# Reshaping a nanobody against ApaG

The target is the protein ApaG from Vibrio atlanticus: MDISTPCIKCQVHSKYIEEQSEPSKNRYVFAYIITIKNLSKTTVQLMSRSWLITDSNGKQLTIEGDGVVGQQPVIEANDEYTYTSGTVIETPVGVMQGHYVMTDHKGIDFITEVDPFRLAIPNILN

The starting binder is a nanobody of 120 residues: EVQLVESGGGLVQPGRSLTLSCAASGFTISGEVMGWYRQAPGKQRELVAAIFDDVTAYIDSVRGRFTISRDNAKNSIYLQMNSLRPEDTALYYCARLEGGPDFPLEADYWGQGTQVTVSS

The two are predicted to dock like this:
Amino acid sequence: MDISTPCIKCQVHSKYIEEQSEPSKNRYVFAYIITIKNLSKTTVQLMSRSWLITDSNGKQLTIEGDGVVGQQPVIEANDEYTYTSGTVIETPVGVMQGHYVMTDHKGIDFITEVDPFRLAIPNILN
Amino acid sequence: EVQLVESGGGLVQPGRSLTLSCAASGFTISGEVMGWYRQAPGKQRELVAAIFDDVTAYIDSVRGRFTISRDNAKNSIYLQMNSLRPEDTALYYCARLEGGPDFPLEADYWGQGTQVTVSS
């Protein structure tokens, strides 16, 4: 492990937003709350995100853009940044995964992966 | 009155490029999610690409070949289509979508479409 490489951890919670959804039109809205923890001894900055969203029909959509929620947050050593955003899928279950492009304190870009997380309506069994 | 007017379609050989344009009127695109849909003969309409500010989304079959862009001064969006294939043959619609920063959402309005035909 390169000791100069930042250590970043992401925690994700997702929630179905029933009041914005319309299942009769195959519209399922989800919020996701992401906490990005900088476990490094130096400051990092989030520059961009890339998401892969896969619905239960196997349809895949890739979304890329600068920042998150209009921000490119600077995350100090041993600090964290939490944000909420949302997405829509055409099925009651899907999976979201991706990465952030970040810069370290020397201005060098690095990737932080976000493990796949489930988007699902409540009590989806069988 | 909201209007979306597509142009730039045509008949092209496989491997060639086309640029589609969509001029919007009755609203300002800079605050909206805009996109391109297509409908091939006998198929359901499908989202191809969407844009909101600097955020872009693409379906897998066009990623790397198609590029969506916008020009706020002209109140227009574009679709650059490279390396066209026969399966890209479809009626292409400009659309306004409901959405947020990591959309996609259903289109609630679209134009009449412009035909793209890719064949030898």

The site lies mostly on ApaG's β-strands. The binder's CDR2 loop pairs backbone to backbone with target Thr62 and Glu64, while its CDR3 loop reaches target Arg49 and the hydrophobic side chains of target Leu61 and Val88.

All structures and binding effects here are computed, and none has been checked by experiment. Each step mutates the best design so far. Residues belong to the binder unless marked as the target's, and numbering runs sequentially along each chain, without an antibody scheme.

## 1. What happens on changing proline 104 to threonine?

Pro104, in CDR3, rests against target Leu61. The mutant is predicted to bind more weakly, so proline stays. It cannot be placed reliably on the target; perhaps a polar side chain suits this hydrophobic patch poorly.

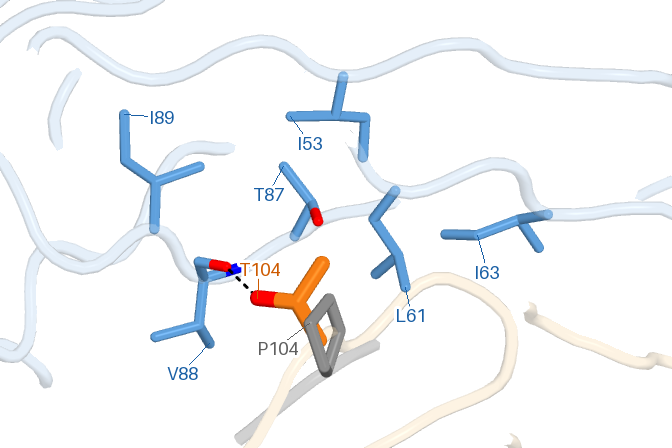
Proline 104 (gray) to threonine (orange), with target residues including Leu61, Ile63 and Val88 in blue. Dashes in these pictures mark polar contacts in a single prediction; the description keeps to bonds found in a majority of the models.

## 2. What does isoleucine 59 to arginine do?

Ile59, in CDR2, grazes target Lys59, Gln60 and Leu61. Predicted binding is weaker, and the mutation is dropped. No dependable model of the complex emerges, though repulsion from target Lys59 is a plausible cause.

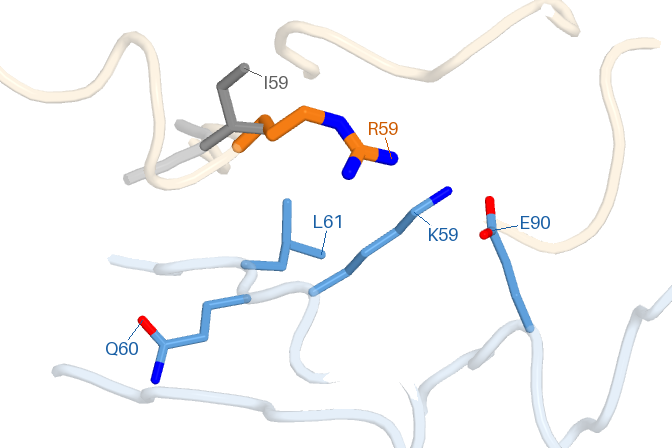
Isoleucine 59 to arginine, beside target Lys59, Gln60, Leu61 and Glu90.

## 3. How does glutamate 106 to glycine fare?

Glu106, in CDR3, lightly brushes target Lys25 and Arg27. Predicted binding is about the same, so glutamate remains. Glycine makes no lasting contact, and gains and losses elsewhere may offset each other.

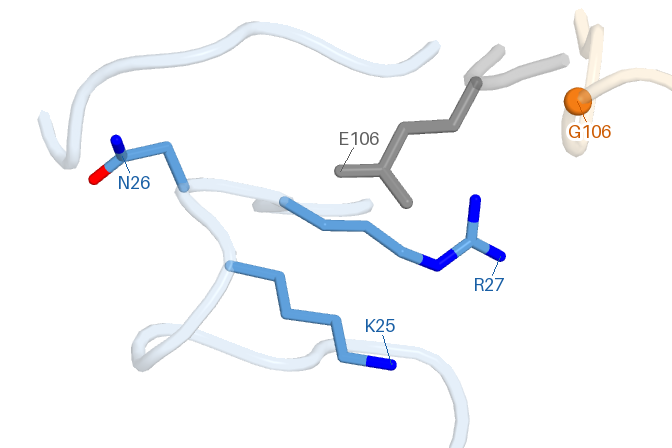
Glutamate 106 to glycine, near target Lys25, Asn26 and Arg27.

## 4. What about tyrosine 58 to lysine with leucine 105 to isoleucine?

Tyr58 in CDR2 pairs its backbone with target Thr62, and Leu105 in CDR3 leans on target Val88. The pair makes little predicted difference and is set aside. The binder's placement is too uncertain to show what either new residue does.

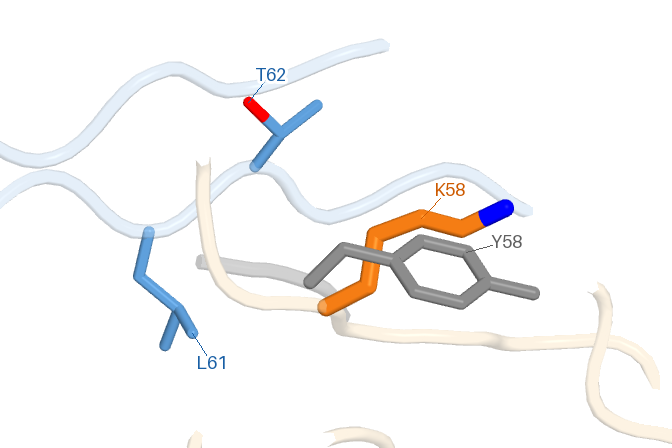
Tyrosine 58 to lysine, beside target Leu61 and Thr62.

## 5. What follows from isoleucine 59 to tryptophan?

Ile59 only just reaches target Lys59, Gln60 and Leu61. With tryptophan, the design is predicted to bind far more tightly and becomes the best design so far.

Trp59 lies against all three residues, probably because its broad ring spans a gap that isoleucine leaves open. Framework residues Asp60 and Arg63 add contacts with target Gln60 and Thr62, respectively, although Ala57 and Pro104 lose some packing.

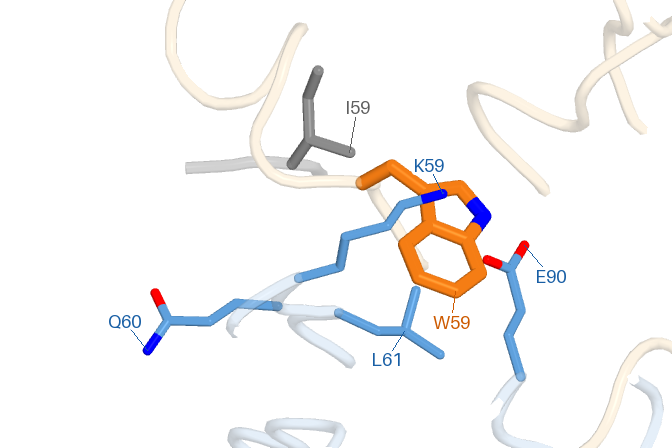
Isoleucine 59 to tryptophan, with target Lys59, Gln60, Leu61 and Glu90.

## 6. How do alanine 57 to arginine and phenylalanine 103 to alanine combine?

Ala57 in CDR2 skims target Leu61, Thr62 and Ile63, while Phe103 in CDR3 covers target Gly86 and Thr87. Predicted binding is far weaker, and neither mutation is kept. The complex has no reliable arrangement. Arginine may crowd the strand, or losing the ring may remove useful packing; this step cannot separate the two.

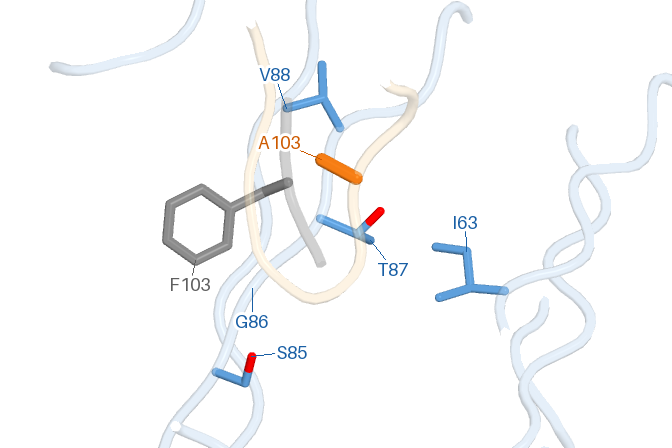
Phenylalanine 103 to alanine, near target Gly86, Thr87 and Val88.

## 7. What comes of aspartate 54 to threonine with tryptophan 59 to isoleucine?

Asp54, in CDR2, hydrogen-bonds to the backbone of target Asp66, bringing two negative charges close. Trp59 covers target Lys59 through Leu61. The double mutant is predicted to bind more tightly, and both mutations carry forward.

Thr54 keeps the hydrogen bond and packing without the charge, while Ile59 returns to a light touch. Since tryptophan outperforms isoleucine in step 5, relief of repulsion at position 54 is the likelier explanation, although it is not tested alone.

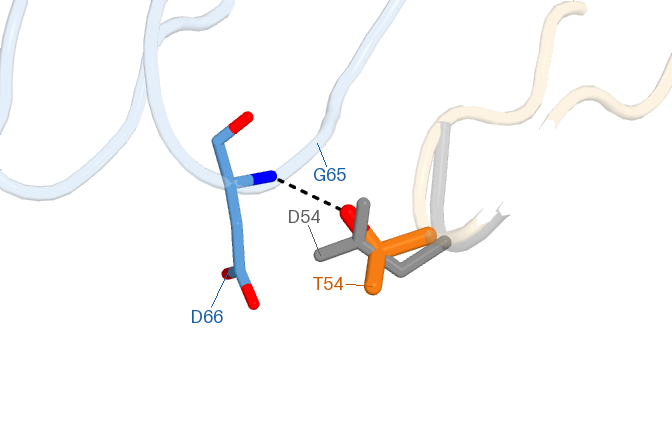
Aspartate 54 to threonine, beside target Gly65 and Asp66.

## 8. What do valine 55 to serine and phenylalanine 103 to leucine do?

Val55, in CDR2, sits against target Arg49 and Gly65, and Phe103 against target Gly86 and Thr87. Together the mutations are expected to help, and both are adopted.

Ser55 hydrogen-bonds to target Arg49, and Leu103 extends the packing to target Val88. A hydroxyl suits arginine and an aliphatic side chain suits valine, so either could contribute.

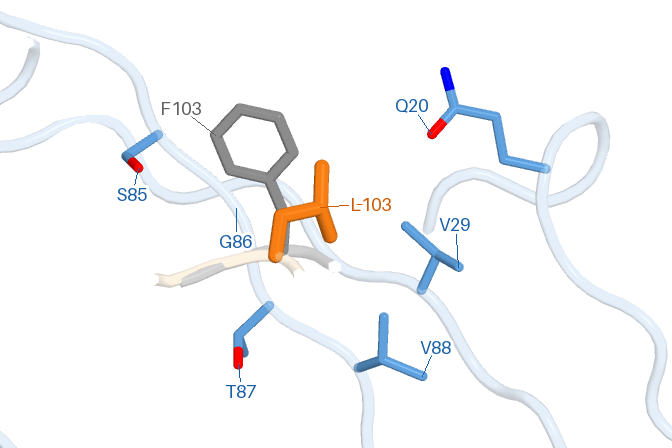
Phenylalanine 103 to leucine, among target Val29, Gly86, Thr87 and Val88.

## 9. What is the effect of glutamate 106 to tyrosine?

Glu106 now forms a salt bridge with target Arg27 but also lies near negatively charged target Glu22. The prediction hardly moves, and glutamate stays. Tyrosine still rests on target Arg27; losing an attraction and a repulsion together may leave little net change.

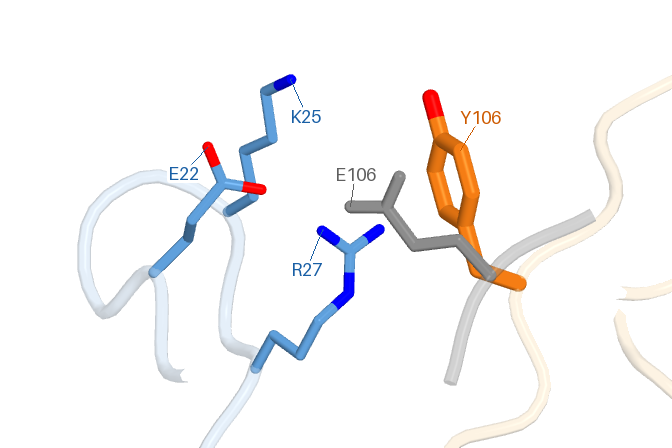
Glutamate 106 to tyrosine, near target Glu22, Lys25 and Arg27.

## 10. How does threonine 54 to serine compare?

Thr54 touches target Asp66 and hydrogen-bonds to its backbone. Predicted binding is essentially unchanged, so threonine is retained. Serine makes the same contacts, suggesting that threonine's extra methyl group matters little.

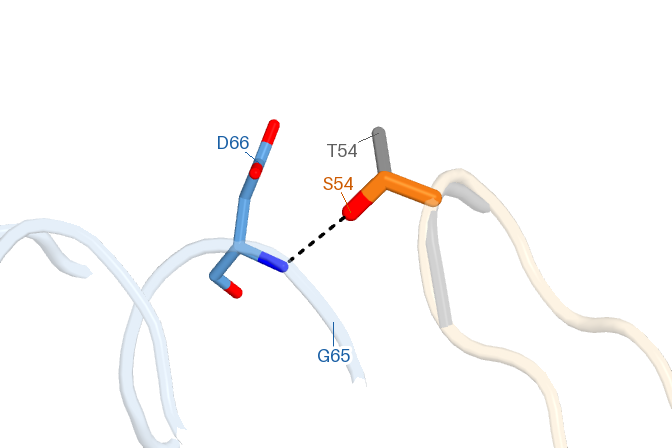
Threonine 54 to serine, beside target Gly65 and Asp66.

## 11. What happens with isoleucine 59 to lysine?

Ile59 makes glancing contact with target Gln60 and Leu61. Lysine is expected to hurt greatly and is rejected. It touches the same residues just as lightly, and Asp102 even gains contacts, so the contacts do not explain the loss. As with arginine, positive charge near target Lys59 may be unfavorable.

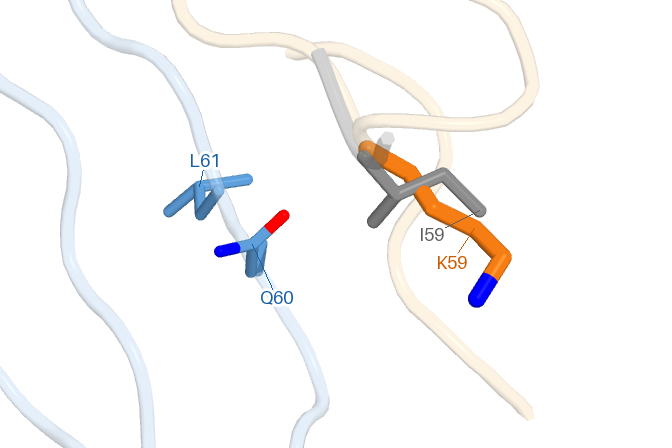
Isoleucine 59 to lysine, next to target Gln60 and Leu61.

## 12. What does glycine 100 to threonine do?

Gly100, in CDR3, has no consistent contact with the target. Predicted binding is stronger, and threonine joins the best design so far.

Thr100 has no regular partner either, but Leu103 now meets target Val29, Pro104 meets target Val88, and Glu106 forms a salt bridge with target Lys25, while a few other contacts disappear. Replacing flexible glycine may favor a loop shape that fits the site.

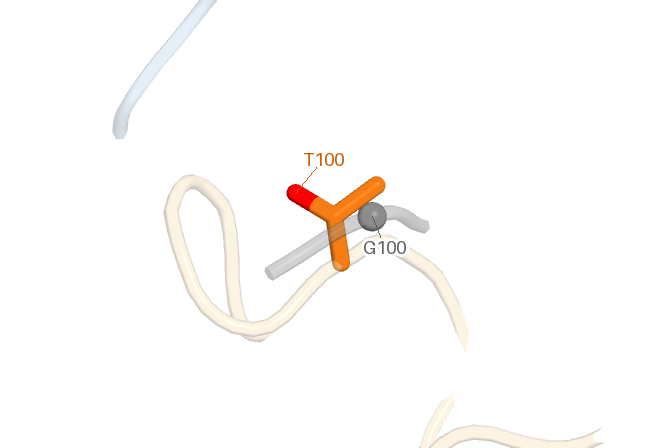
Glycine 100 to threonine, with no target residue close enough to draw.

## 13. How do threonine 54 to tyrosine and glutamate 106 to histidine fare?

Thr54 bonds to the backbone of target Asp66, and Glu106 pairs with target Lys25. This variant is predicted to bind far more weakly and is discarded.

Both interactions vanish, leaving Tyr54 against target Asp66 and His106 against target Arg27. Asp102 also loses its salt bridge to target Arg49. Position 106 tolerates earlier substitutions, so the bulky tyrosine is the likelier cause, though that is unproven.

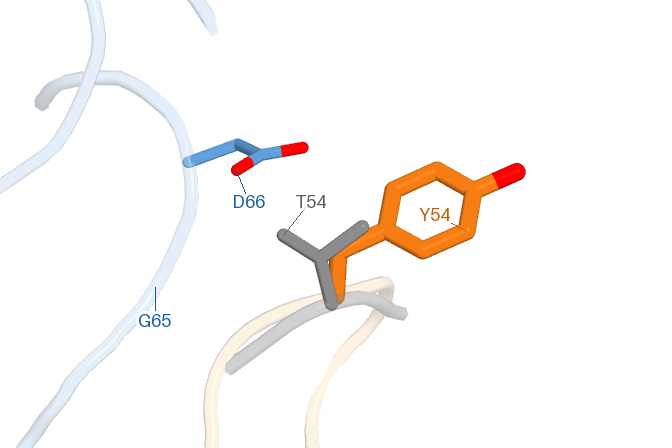
Threonine 54 to tyrosine, beside target Gly65 and Asp66.

## 14. What about aspartate 53 to glycine with proline 101 to isoleucine?

Asp53 in CDR2 has no stable target partner, and Pro101 in CDR3 grazes target Leu61 and Ile63. Predicted binding is slightly stronger, so both mutations stay. Gly53 also lacks a partner, Ile101 only brushes target Arg49 and Ile63, and two contacts elsewhere are lost. The small gain has no clear structural explanation.

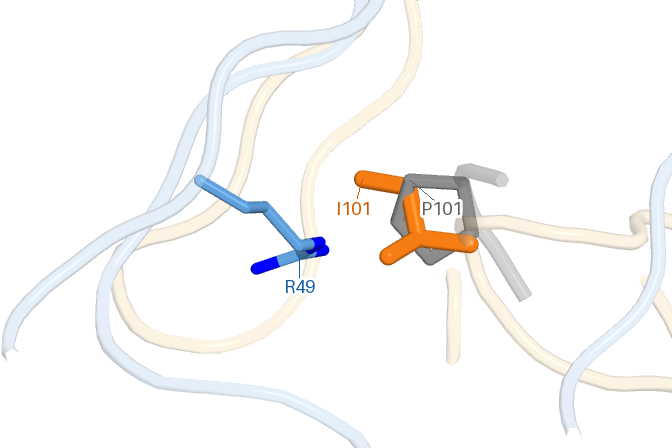
Proline 101 to isoleucine, near target Arg49.

## 15. What follows from serine 55 to glutamine with proline 104 to leucine?

Ser55 hydrogen-bonds to target Arg49. Pro104 rests on target Val88 and makes a backbone hydrogen bond to target Arg27. The pair is expected to hurt and is not kept.

Gln55 preserves its bond and reaches target Gly65, but neighboring Thr54 loses hold of target Asp66. Leu104 retains only a faint contact with target Val88. Either disturbance could account for the result.

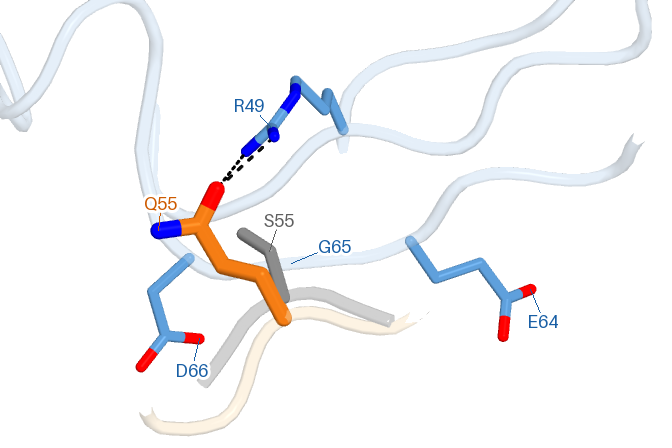
Serine 55 to glutamine, with target Arg49, Glu64, Gly65 and Asp66.

## 16. What is the effect of alanine 107 to valine?

Ala107, in CDR3, makes no persistent target contact. Predicted binding stays level, and alanine remains. Valine does not engage the target either, which probably explains the indifference despite small shifts elsewhere.

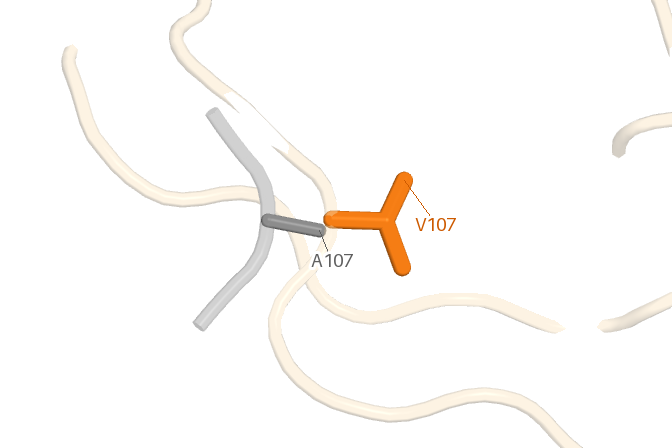
Alanine 107 to valine, with no target residue near enough to show.

## 17. How do threonine 54 to serine and leucine 103 to phenylalanine combine?

Thr54 now hydrogen-bonds to both the backbone and side chain of target Asp66. Leu103 sits on target Val29, Gly86, Thr87 and Val88. Predicted binding is weaker, so neither mutation carries forward.

Of the two bonds, Ser54 keeps only the one to the backbone. Phe103 additionally reaches target Gln20, but Pro104 leaves target Val88. Serine alone is neutral in step 10, which hints that the larger ring fits less well than leucine.

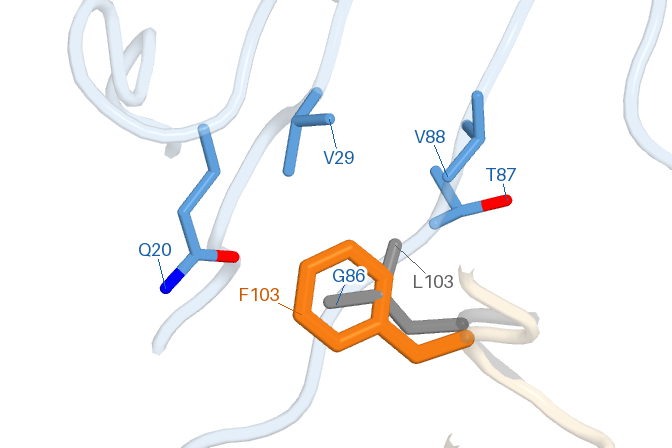
Leucine 103 to phenylalanine, among target Gln20, Val29, Gly86, Thr87 and Val88.

## 18. What comes of proline 104 to methionine with glutamate 106 to glycine?

Pro104 contacts target Arg27 and Val88, while Glu106 lies near target Glu22, now without a salt bridge. The design is predicted to bind slightly more tightly, and both mutations are kept.

Met104 only skims target Leu61 and Val88, and Gly106 has no regular contact. Removing charge repulsion may help, but glycine alone is neutral in step 3, so the credit remains uncertain.

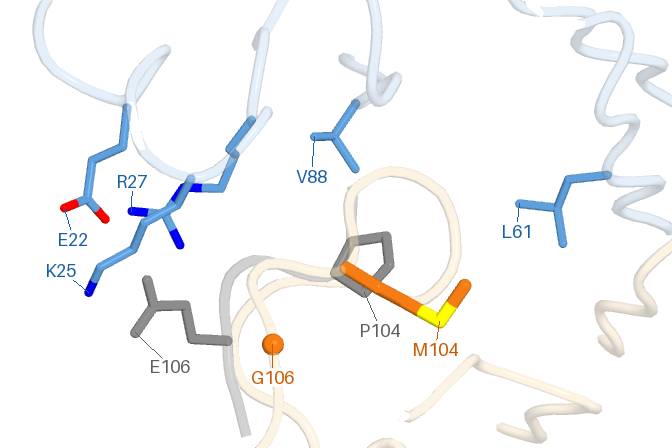
Proline 104 to methionine and glutamate 106 to glycine, with target Glu22, Lys25, Arg27, Leu61 and Val88.

## The resulting design and what ApaG favors

The best design overall has this sequence: EVQLVESGGGLVQPGRSLTLSCAASGFTISGEVMGWYRQAPGKQRELVAAIFGTSTAYIDSVRGRFTISRDNAKNSIYLQMNSLRPEDTALYYCARLEGTIDLMLGADYWGQGTQVTVSS

It carries Gly53, Thr54, Ser55, Thr100, Ile101, Leu103, Met104 and Gly106. It is predicted to bind far more tightly than the starting nanobody, and its interface is modelled with confidence.

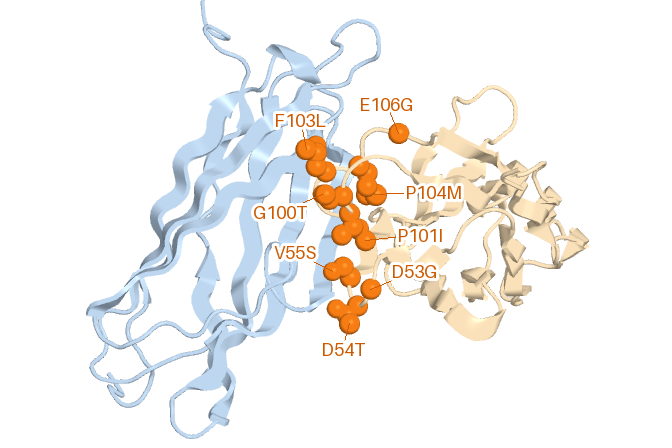
The final complex, with the target pale blue, the binder pale orange and the side chains that differ from the start as orange spheres.

The predictions favor a binder that runs along the target strand, pairing the backbones of Thr56, Tyr58 and Asp60 with target Glu64, Thr62 and Gln60. Two salt bridges accompany this pairing: Arg63 with target Glu64, and Asp102 with target Arg49.

At positions 54 and 55, the favored designs carry small, neutral hydroxyl side chains that hydrogen-bond to target Asp66 and Arg49. At 103 they carry leucine, covering target Val29 and Gly86 through Val88. These preferences come largely from paired mutations. Single mutations support threonine at 100, probably through loop shape, and tryptophan at 59, although the final design has isoleucine there.

The predictions argue most directly against positive charge at 59 and threonine at 104. More tentatively, they disfavor an acidic or bulky residue at 54, and arginine at 57 combined with alanine at 103.